# A minibinder for the septum formation inhibitor Maf

A phenylalanine in a target loop marks this site on the septum formation inhibitor Maf from Flavobacteriales, between a strand near the start of the chain and a helix near its end. Every structure here is computed and every binding outcome inferred from those models, with nothing measured.

Target sequence, possibly a single domain: MLITADTIVWFNNSALGKPKNRNEAVNMIKYLSNNSHEVISSVCISTNKTQTIINESTKVYFEKLSDNDTTYYASNYDVLDRAGSYGIQDYIGYLGISRIDGCYNNVLGFPTSLFCKTINKMKL

Starting binder, 94 residues: RRRPRRPSRRARRLARRHGLRNAIEIVFPDPDSGLSEDLLIAIARILFRRFPDVLVEFSYDDGSPNDSAFVNVGGRVFFEQDFSSDRVRIVDVD

Structure prediction before any mutation:
């Protein structure tokens, strides 16, 4: 069994990538501020006989973030390795994320609940 | 896109070294995907719940060498950190 997975931040009909630098991270977080966006994962589960594709979308809601909080976060945290320039578990998450609709672990990078349901029905 | 539909030869060989018939490989784009060790362990636990006698290996599509592997022994998850040493330790304790 081979499994491939990828996770994107989807906002305004485009995927937000990783920022190239901390200034781009500031701009991405300002873009998400006072808005909602989707975290979308795709998981492909391949066997010799079958290929199963699952998709999970989780909606994430940001409060309005001050310029100072956004700049502080982007300067002091590991934002360059993250699509959308943030981690829900980090400083900006506990300051500014008011709600999620869906799987929390999907926001962290894997749709564990949907994956568990899917795997329970499968053979090697 | 050019990935084979089955685990690597390396993953299957590691499974046999642990007395296991099967391996499951999970491939992410790169090591900087932001997945924590706790999340990798959670994925492995889900797989072991369904397939208790497999090796679970995580790898990267960008060719990065830092693979992680897990085995299930007596309902506990062991981390196979160093394939060259054959060392196994419990990763979900403490």
């Amino acid at each position: 069994m081979l499994i491939t997975a990828d996770t994107i931040v989807w906002f305004n009909n485009s995927a937000l990538g990783k920022p190239k630098n901390r200034n781009e991270a500031v701009n991405m977080i300002k873009y998400l501020s006072n808005n909602s966006h989707e975290v979308i994962s795709s998981v492909c589960i391949s066997t010799n006989k079958t290929q199963t594709i699952i998709n999970e979308s989780t909606k994430v809601y940001f409060e309005k973030l001050s310029d100072n909080d956004t700049t502080y976060y982007a300067s002091n945290y590991d934002v360059l390795d993250r699509a959308g320039s943030y981690g829900i578990q980090d400083y900006i998450g506990y300051l500014g994320i008011s709600r999620i609709d869906g799987c929390y672990n999907n926001v962290l990078g894997f749709p564990t609940s949907l994956f568990c349901k899917t795997i329970n029905k499968m053979k090697l | 896109r050019r990935r084979p539909r089955r685990p690597s030869r390396r993953a299957r060989r590691l499974a046999r070294r642990h007395g296991l018939r099967n391996a499951i490989e999970i491939v992410f784009p790169d090591p900087d995907s932001g997945l924590s060790e706790d999340l990798l362990i959670a994925i492995a636990r889900i797989l072991f719940r369904r397939f208790p006698d497999v090796l679970v290996e995580f790898s990267y599509d960008d060719g990065s060498p830092n693979d992680s592997a897990f085995v299930n022994v007596g309902g506990r998850v062991f981390f196979e950190q160093d394939f060259s040493s054959d060392r196994v330790r419990i990763v979900d304790v403490d």

The binder's first strand pairs with the target's backbone at Met1, Ile3 and Ala5, while its second helix lies across target Phe110, Phe115 and Ile119. Each round makes replacements in the current lead, initially the starting binder, and is judged against it.

## Round 1: histidine in place of Arg5, tyrosine in place of Val27, valine in place of Leu39

Binder loop residue Arg5 touches target Ser46, strand residue Val27 pairs with target Ile3 and Ala5, and helix residue Leu39 rests on target Asn105, Leu108 and Phe110. Predicted affinity goes down.

His5 adds target Thr47 and Tyr27 adds target Thr4, but Val39 only grazes its neighbors and loses target Phe110. The shorter side chain may underfill this patch.

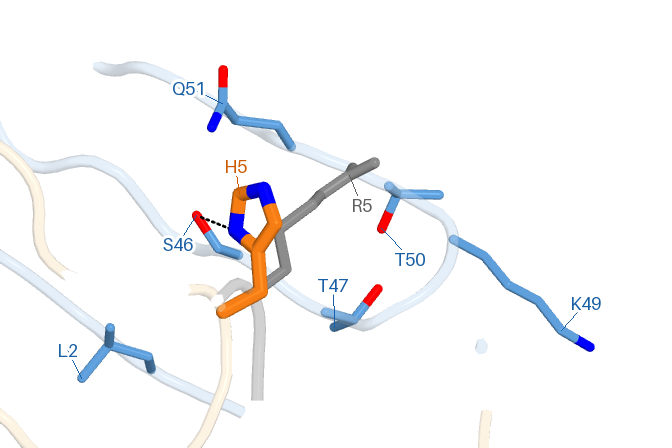
Histidine (orange) in place of Arg5 (gray), with target residues including Ser46 and Thr47 in blue. Each close-up shows one of several predicted models, with close polar atoms joined by dashes; some don't hold up in repeat predictions, and the text doesn't count them.

## Round 2: leucine in place of Phe51, alanine in place of Glu80

In the binder's loops, Phe51 contacts target Met1, Met122, Lys123 and Leu124, while Glu80 has no lasting partner. All told, the variant is predicted to bind more strongly and becomes the current lead.

Leu51 keeps only target Leu124, and Ala80 stays clear. Binder Arg50 gains contact with target Leu124 and a hydrogen bond to the target's Ile119 backbone. A smaller neighbor may let it settle, though neither replacement is tested alone.

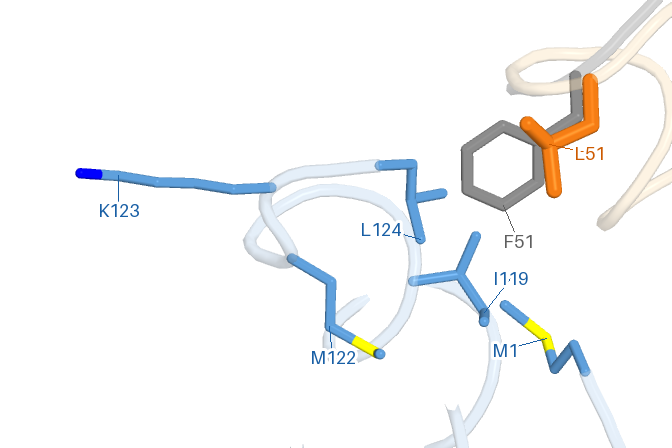
Leucine in place of Phe51, near target Met1, Met122 and Leu124.

## Round 3: leucine in place of Asp30, isoleucine in place of Arg49

Binder loop residue Asp30 forms a salt bridge with target Lys18, and helix residue Arg49 brushes target Cys116 and Asn120. The predicted effect on binding is strongly negative.

Leu30 merely skims target Lys18, as Ile49 does target Asn120. Losing the charge pair is the likeliest cause.

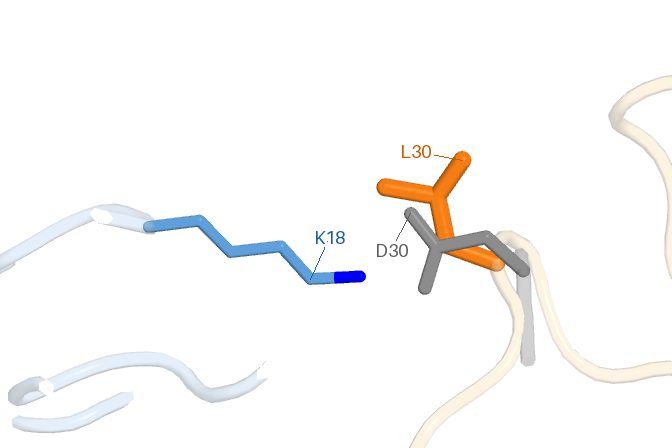
Leucine in place of Asp30, beside target Lys18.

## Round 4: histidine in place of Arg6, valine in place of Ile26

Binder loop residue Arg6 grazes target Leu2, and strand residue Ile26 sits against target Ile3. Think of the pair as roughly neutral for predicted binding; the current lead stays.

His6 finds no partner, while Val26 still meets target Ile3. Valine is also branched and suits strands, which may explain the tolerance.

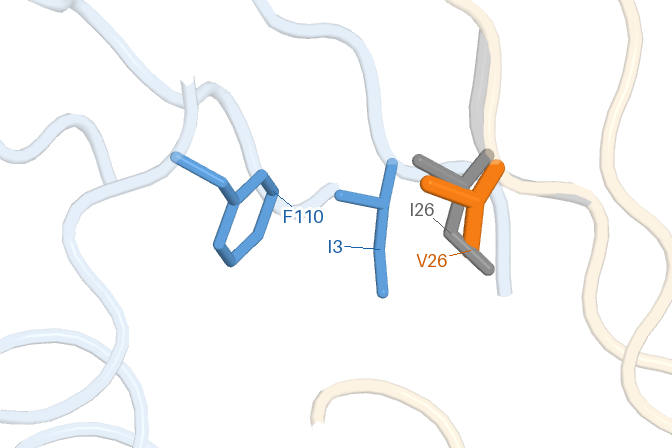
Valine in place of Ile26, with target Ile3 and Phe110.

## Round 5: glutamine in place of Asn22, arginine in place of Ser33, alanine in place of Val54

Binder loop residue Ser33 has a backbone hydrogen bond with target Asp81, while Asn22 and Val54 make no stable contact. The set is about neutral for modelled binding and is not kept.

Arg33 forms a salt bridge with target Asp90 and touches target Asp78, Asp81 and Arg82. Gln22 grazes target Met1, and Ala54 stays clear. Exposed charge pairs compete with water, so these may add little.

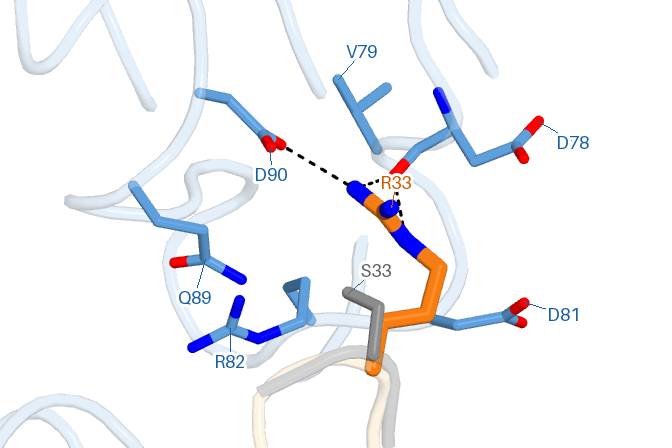
Arginine in place of Ser33, among target Asp78, Asp81, Arg82 and Asp90.

## Round 6: methionine in place of Ile26, leucine in place of Ile43

Binder Ile26 meets target Ile3, and helix residue Ile43 leans on target Phe110. Predicted affinity falls sharply.

Met26 adds target Phe110 and Leu43 adds target Phe115, but binder Leu39 and Ile46 lose target Asn105 and Thr112 respectively. The new shapes may nudge the helix out of position.

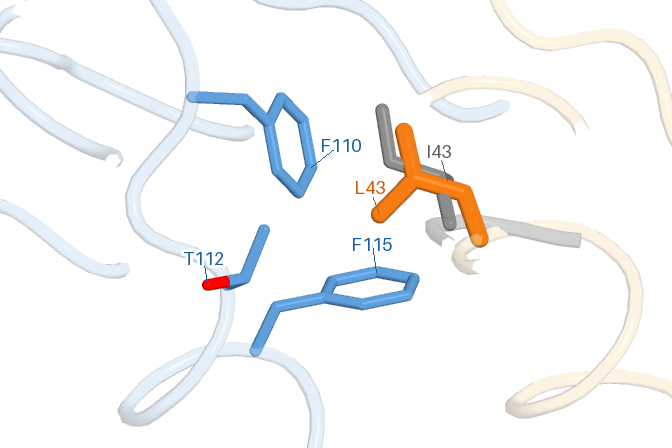
Leucine in place of Ile43, with target Phe110, Thr112 and Phe115.

## Round 7: threonine in place of Glu25, serine in place of Leu39

Binder strand residue Glu25 pairs with target Met1 and Ile3 and touches target Leu2; Leu39 contacts target Asn105. Overall, this variant is expected to bind much more weakly.

Thr25 preserves its contacts, while Ser39 has none. A small polar side chain probably leaves the hydrophobic surface here uncovered.

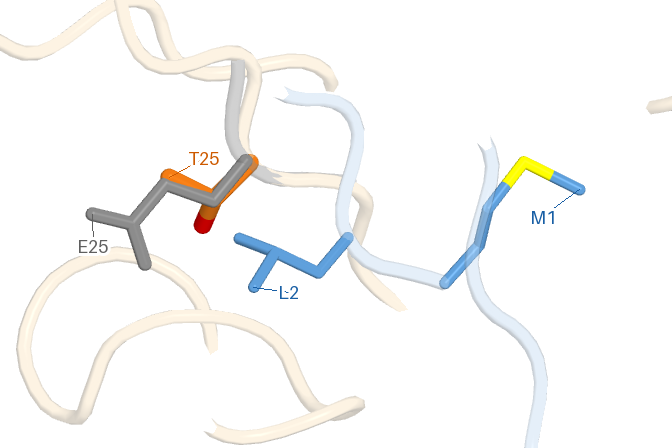
Threonine in place of Glu25, beside target Met1 and Leu2.

## Round 8: glutamine in place of Pro7, histidine in place of Val27, asparagine in place of Leu35

In the binder's loops, Pro7 rests on target Met1 and Leu35 on target Gly109, while Val27 pairs with the target strand. The modelled effect on binding is negative.

His27 keeps the pairing and adds target Thr4, but Gln7 and Asn35 both disengage. Shedding two nonpolar contacts plausibly contributes.

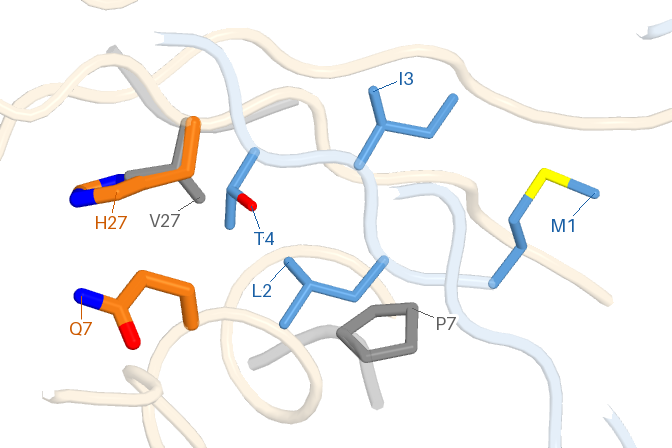
Histidine in place of Val27 and glutamine in place of Pro7, along target Met1 to Thr4.

## Round 9: phenylalanine in place of Ile43, proline in place of Arg50

Binder Ile43 touches target Phe110. Further along the helix, Arg50 hydrogen-bonds to the backbone of target Ile119, Asn120 and Met122. Consider this a major downgrade to predicted binding.

No reliable bound arrangement emerges. Proline cannot donate those bonds and disrupts helices, and phenylalanine may crowd the interface.

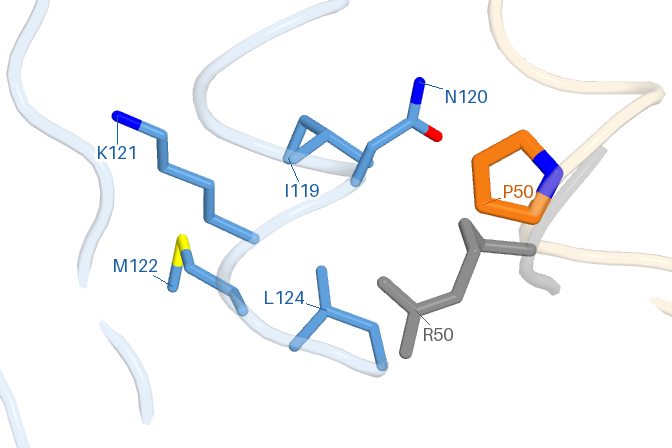
Proline in place of Arg50, near target Ile119, Asn120 and Met122.

## Round 10: arginine in place of Pro31, isoleucine in place of Leu51

Binder loop residue Pro31 skims target Lys18 and Asp81, and Leu51 contacts target Leu124. The replacements are essentially neutral for predicted binding and are set aside.

Arg31 only brushes target Asp81, while Ile51 retains target Leu124. Either aliphatic shape seems adequate at 51.

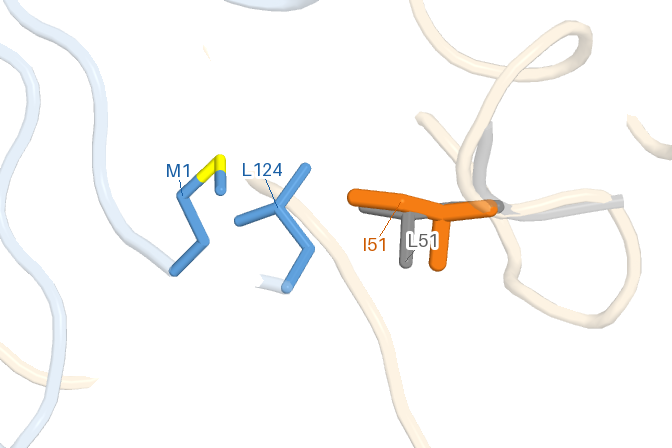
Isoleucine in place of Leu51, with target Met1 and Leu124.

## Round 11: aspartate in place of Glu25, tyrosine in place of Leu47

Binder Glu25 pairs with the target strand, and helix residue Leu47 nestles among target Ile3, Phe115 and Ile119. Computed affinity drops steeply.

The complex cannot be modelled with confidence. Tyrosine may be too large for this pocket, and aspartate generally suits strands poorly.

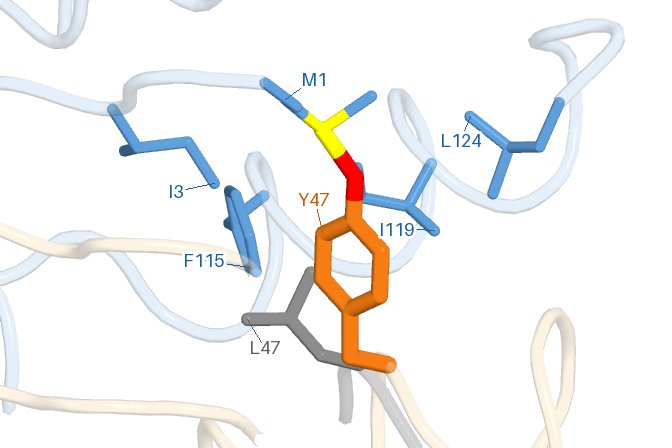
Tyrosine in place of Leu47, among target Ile3, Phe115 and Ile119.

## Round 12: valine in place of Ala23, phenylalanine in place of Ile46

Binder strand residue Ala23 grazes target Met1, and helix residue Ile46 covers target Thr112, Phe115 and Cys116. On balance, the variant is predicted to bind more weakly.

Val23 gains a backbone hydrogen bond with target Met1. Phe46 keeps target Cys116 but trades Thr112 and Phe115 for Ile119 and Asn120, suggesting that the ring does not fit isoleucine's space.

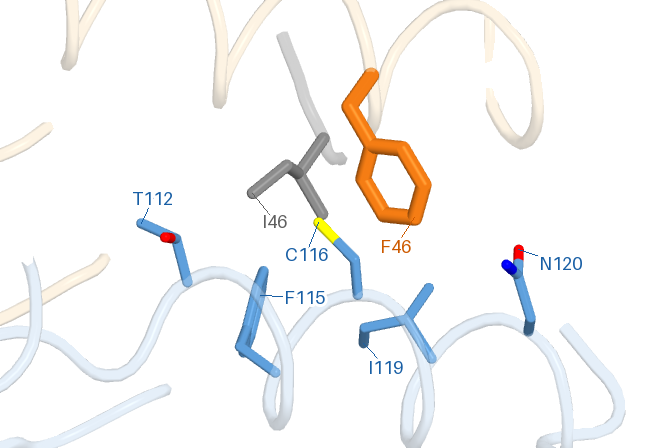
Phenylalanine in place of Ile46, with target Thr112, Phe115, Cys116 and Ile119.

## Round 13: leucine in place of Val27, methionine in place of Leu39

Binder Val27 pairs with target Ile3 and Ala5, and Leu39 touches target Asn105. The expected effect on binding is negative.

Leu27 adds target Thr4 and Met39 adds target Leu108, while binder Ile46 loses target Thr112. The contacts offer no clear explanation.

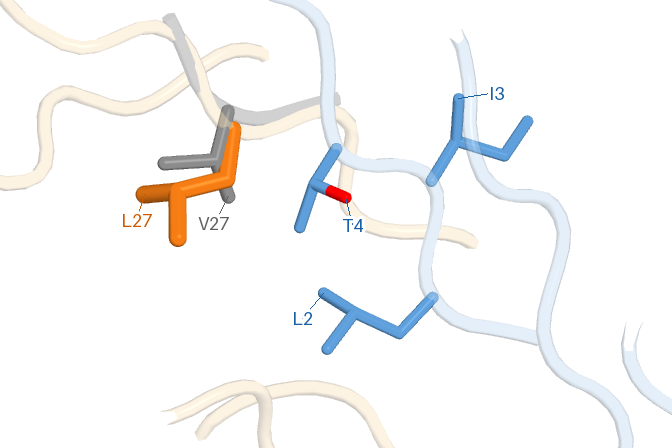
Leucine in place of Val27, beside target Leu2, Ile3 and Thr4.

## Round 14: serine in place of Ala23, glutamine in place of Asp32, threonine in place of Ile46

Binder Ala23 brushes target Met1, and Ile46 covers target Thr112, Phe115 and Cys116. Loop residue Asp32 forms a salt bridge with target Arg82, close to the like-charged target Asp81. Think of this set as a large downgrade to modelled binding.

Ser23 changes little, Gln32 loses the bridge, and Thr46 shifts from target Thr112 toward Ile119. Both the missing charge and the smaller, more polar helix residue could matter.

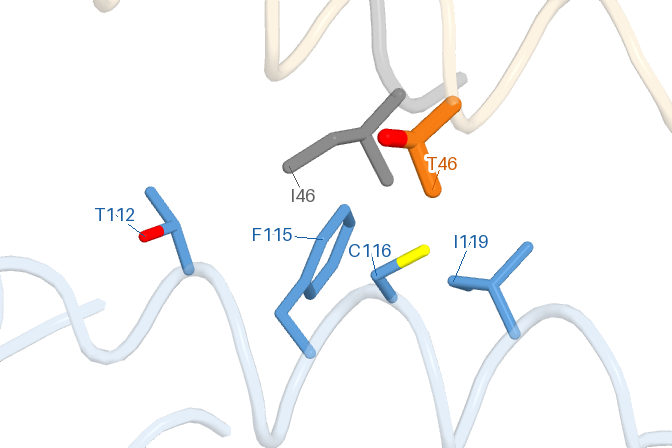
Threonine in place of Ile46, with target Thr112, Phe115, Cys116 and Ile119.

## Round 15: lysine in place of Ala23, leucine in place of Val27

Binder Ala23 lies lightly against target Met1, and Val27 pairs with target Ile3 and Ala5. The combination is unfavorable for predicted binding.

Lys23 remains peripheral, Leu27 adds target Leu2 and Thr4, and binder Pro7 loses target Met1. Every variant lacking Val27 has fared worse, perhaps because valine best supports the strand.

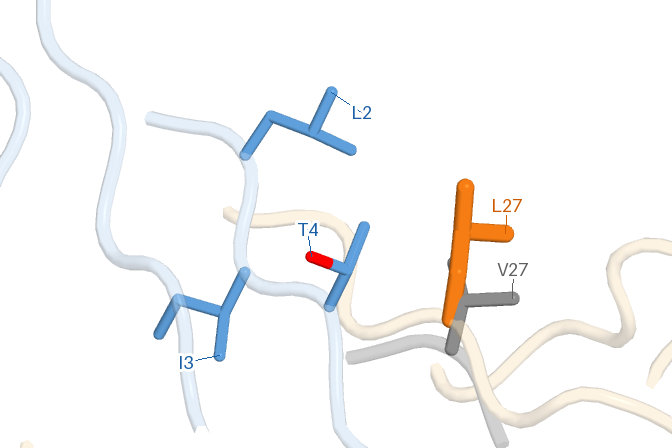
Leucine in place of Val27, along target Leu2 to Thr4.

## Round 16: tyrosine in place of Arg6, leucine in place of Phe28, serine in place of Leu47

Binder Arg6 grazes target Leu2, strand residue Phe28 lies on target Ala5 and Phe110, and Leu47 contacts target Ile3, Phe115 and Ile119. Predicted affinity is far lower.

Tyr6 has no partner, Leu28 loses target Ala5, and Ser47 scarcely reaches the pocket. The two smaller side chains probably leave gaps in the hydrophobic core.

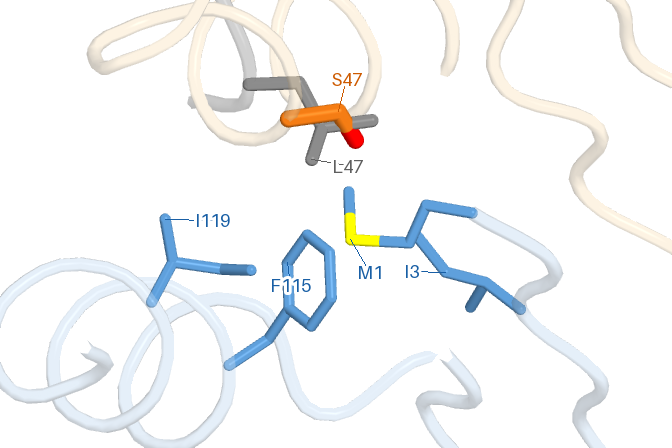
Serine in place of Leu47, with target Ile3, Phe115 and Ile119.

## Round 17: tyrosine in place of Ile26, isoleucine in place of Leu47

Binder Ile26 and Leu47 share target Ile3, and Leu47 also meets target Phe115 and Ile119. All told, the variant is modelled as binding much more weakly.

Tyr26 spreads onto target Ala5 and Phe110, binder Val27 loses its hydrogen bond with target Ala5, and Ile47 keeps only target Phe115. The ring may pry the strands apart, while isoleucine seems wrongly shaped for the pocket.

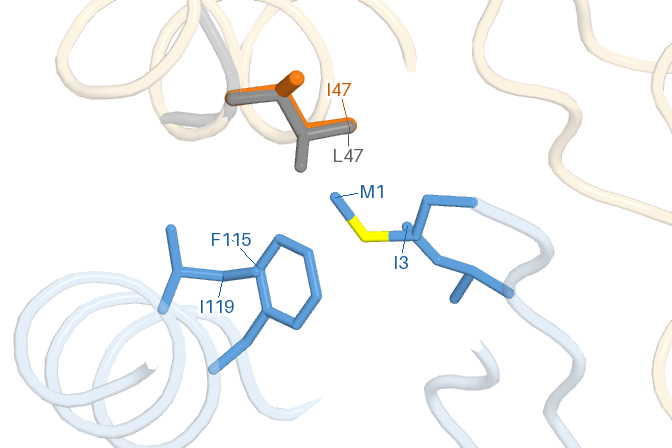
Isoleucine in place of Leu47, with target Ile3, Phe115 and Ile119.

## Round 18: valine in place of Pro7, glutamate in place of Ile26, glutamate in place of Asp32

Binder Pro7 touches target Met1, Ile26 touches target Ile3, and Asp32 bridges to target Arg82. The computed effect on binding is severely negative.

The model finds no dependable placement for the binder. Burying a charge at 26 is the most plausible culprit.

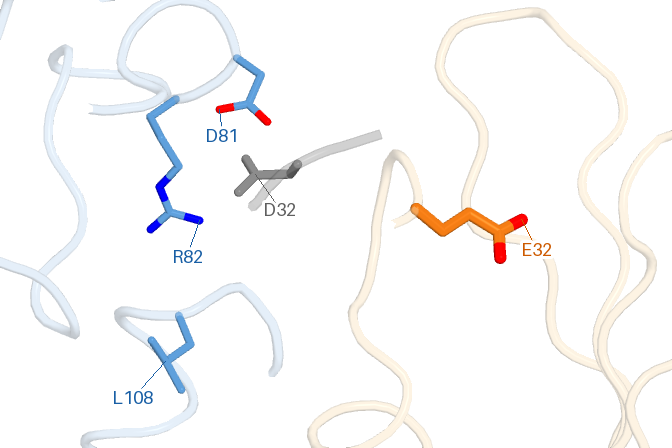
Glutamate in place of Asp32, overlaid on the earlier design's pose, near target Asp81 and Arg82.

## Round 19: arginine in place of Pro4, valine in place of Ile26, tyrosine in place of Glu57

Binder loop residue Pro4 skims target Leu2, Ile26 meets target Ile3, and Glu57, on the second strand, has no steady partner. Count this as an upgrade to predicted binding; it becomes the current lead.

Arg4 settles against target Leu2, Val26 keeps target Ile3, and Tyr57 stays clear. Binder Arg5 gains a hydrogen bond to the target's Thr50 backbone. Since Val26 appeared in a neutral variant earlier, a better-anchored N-terminal loop is a plausible but unproven explanation.

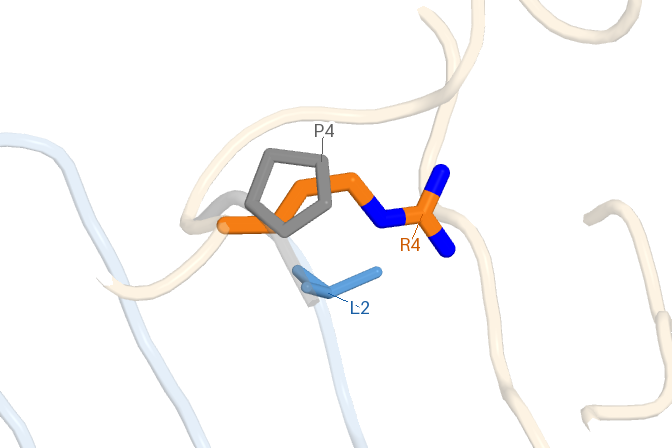
Arginine in place of Pro4, beside target Leu2.

## The resulting design

The best design carries Arg4, Val26, Leu51, Tyr57 and Ala80. Its interface is modelled confidently, and it is predicted to bind better than the starting binder.

Final sequence: RRRRRRPSRRARRLARRHGLRNAIEVVFPDPDSGLSEDLLIAIARILFRRLPDVLVYFSYDDGSPNDSAFVNVGGRVFFAQDFSSDRVRIVDVD

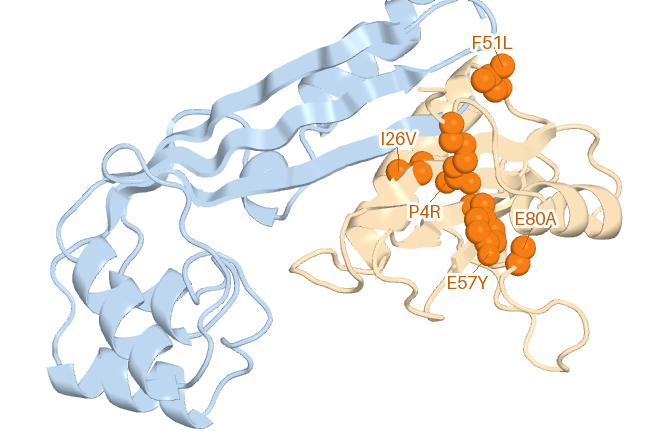
The final complex, with the target pale blue, the binder pale orange and side chains that differ from the start as orange spheres.

## What the target wants

Because replacements always came in groups, preferences at single positions are inferences. The predictions favor a binder strand paired with target Met1, Ile3 and Ala5, with isoleucine or valine at 26, valine at 27 and phenylalanine at 28. On the binder helix, they favor Leu39 and Ile43 over target Phe110, and Ile46 and Leu47 against target Phe115.

Around that core, the models favor binder Asp30 facing target Lys18, Arg50 bonding to the backbone at the end of the target helix, and leucine or isoleucine at 51 against target Leu124. They argue against new aromatic rings or polar side chains in the core, proline at 50, and uncharged residues at 30 or 32. Extra contacts alone are a poor guide to predicted binding, especially when they come with the loss of existing packing.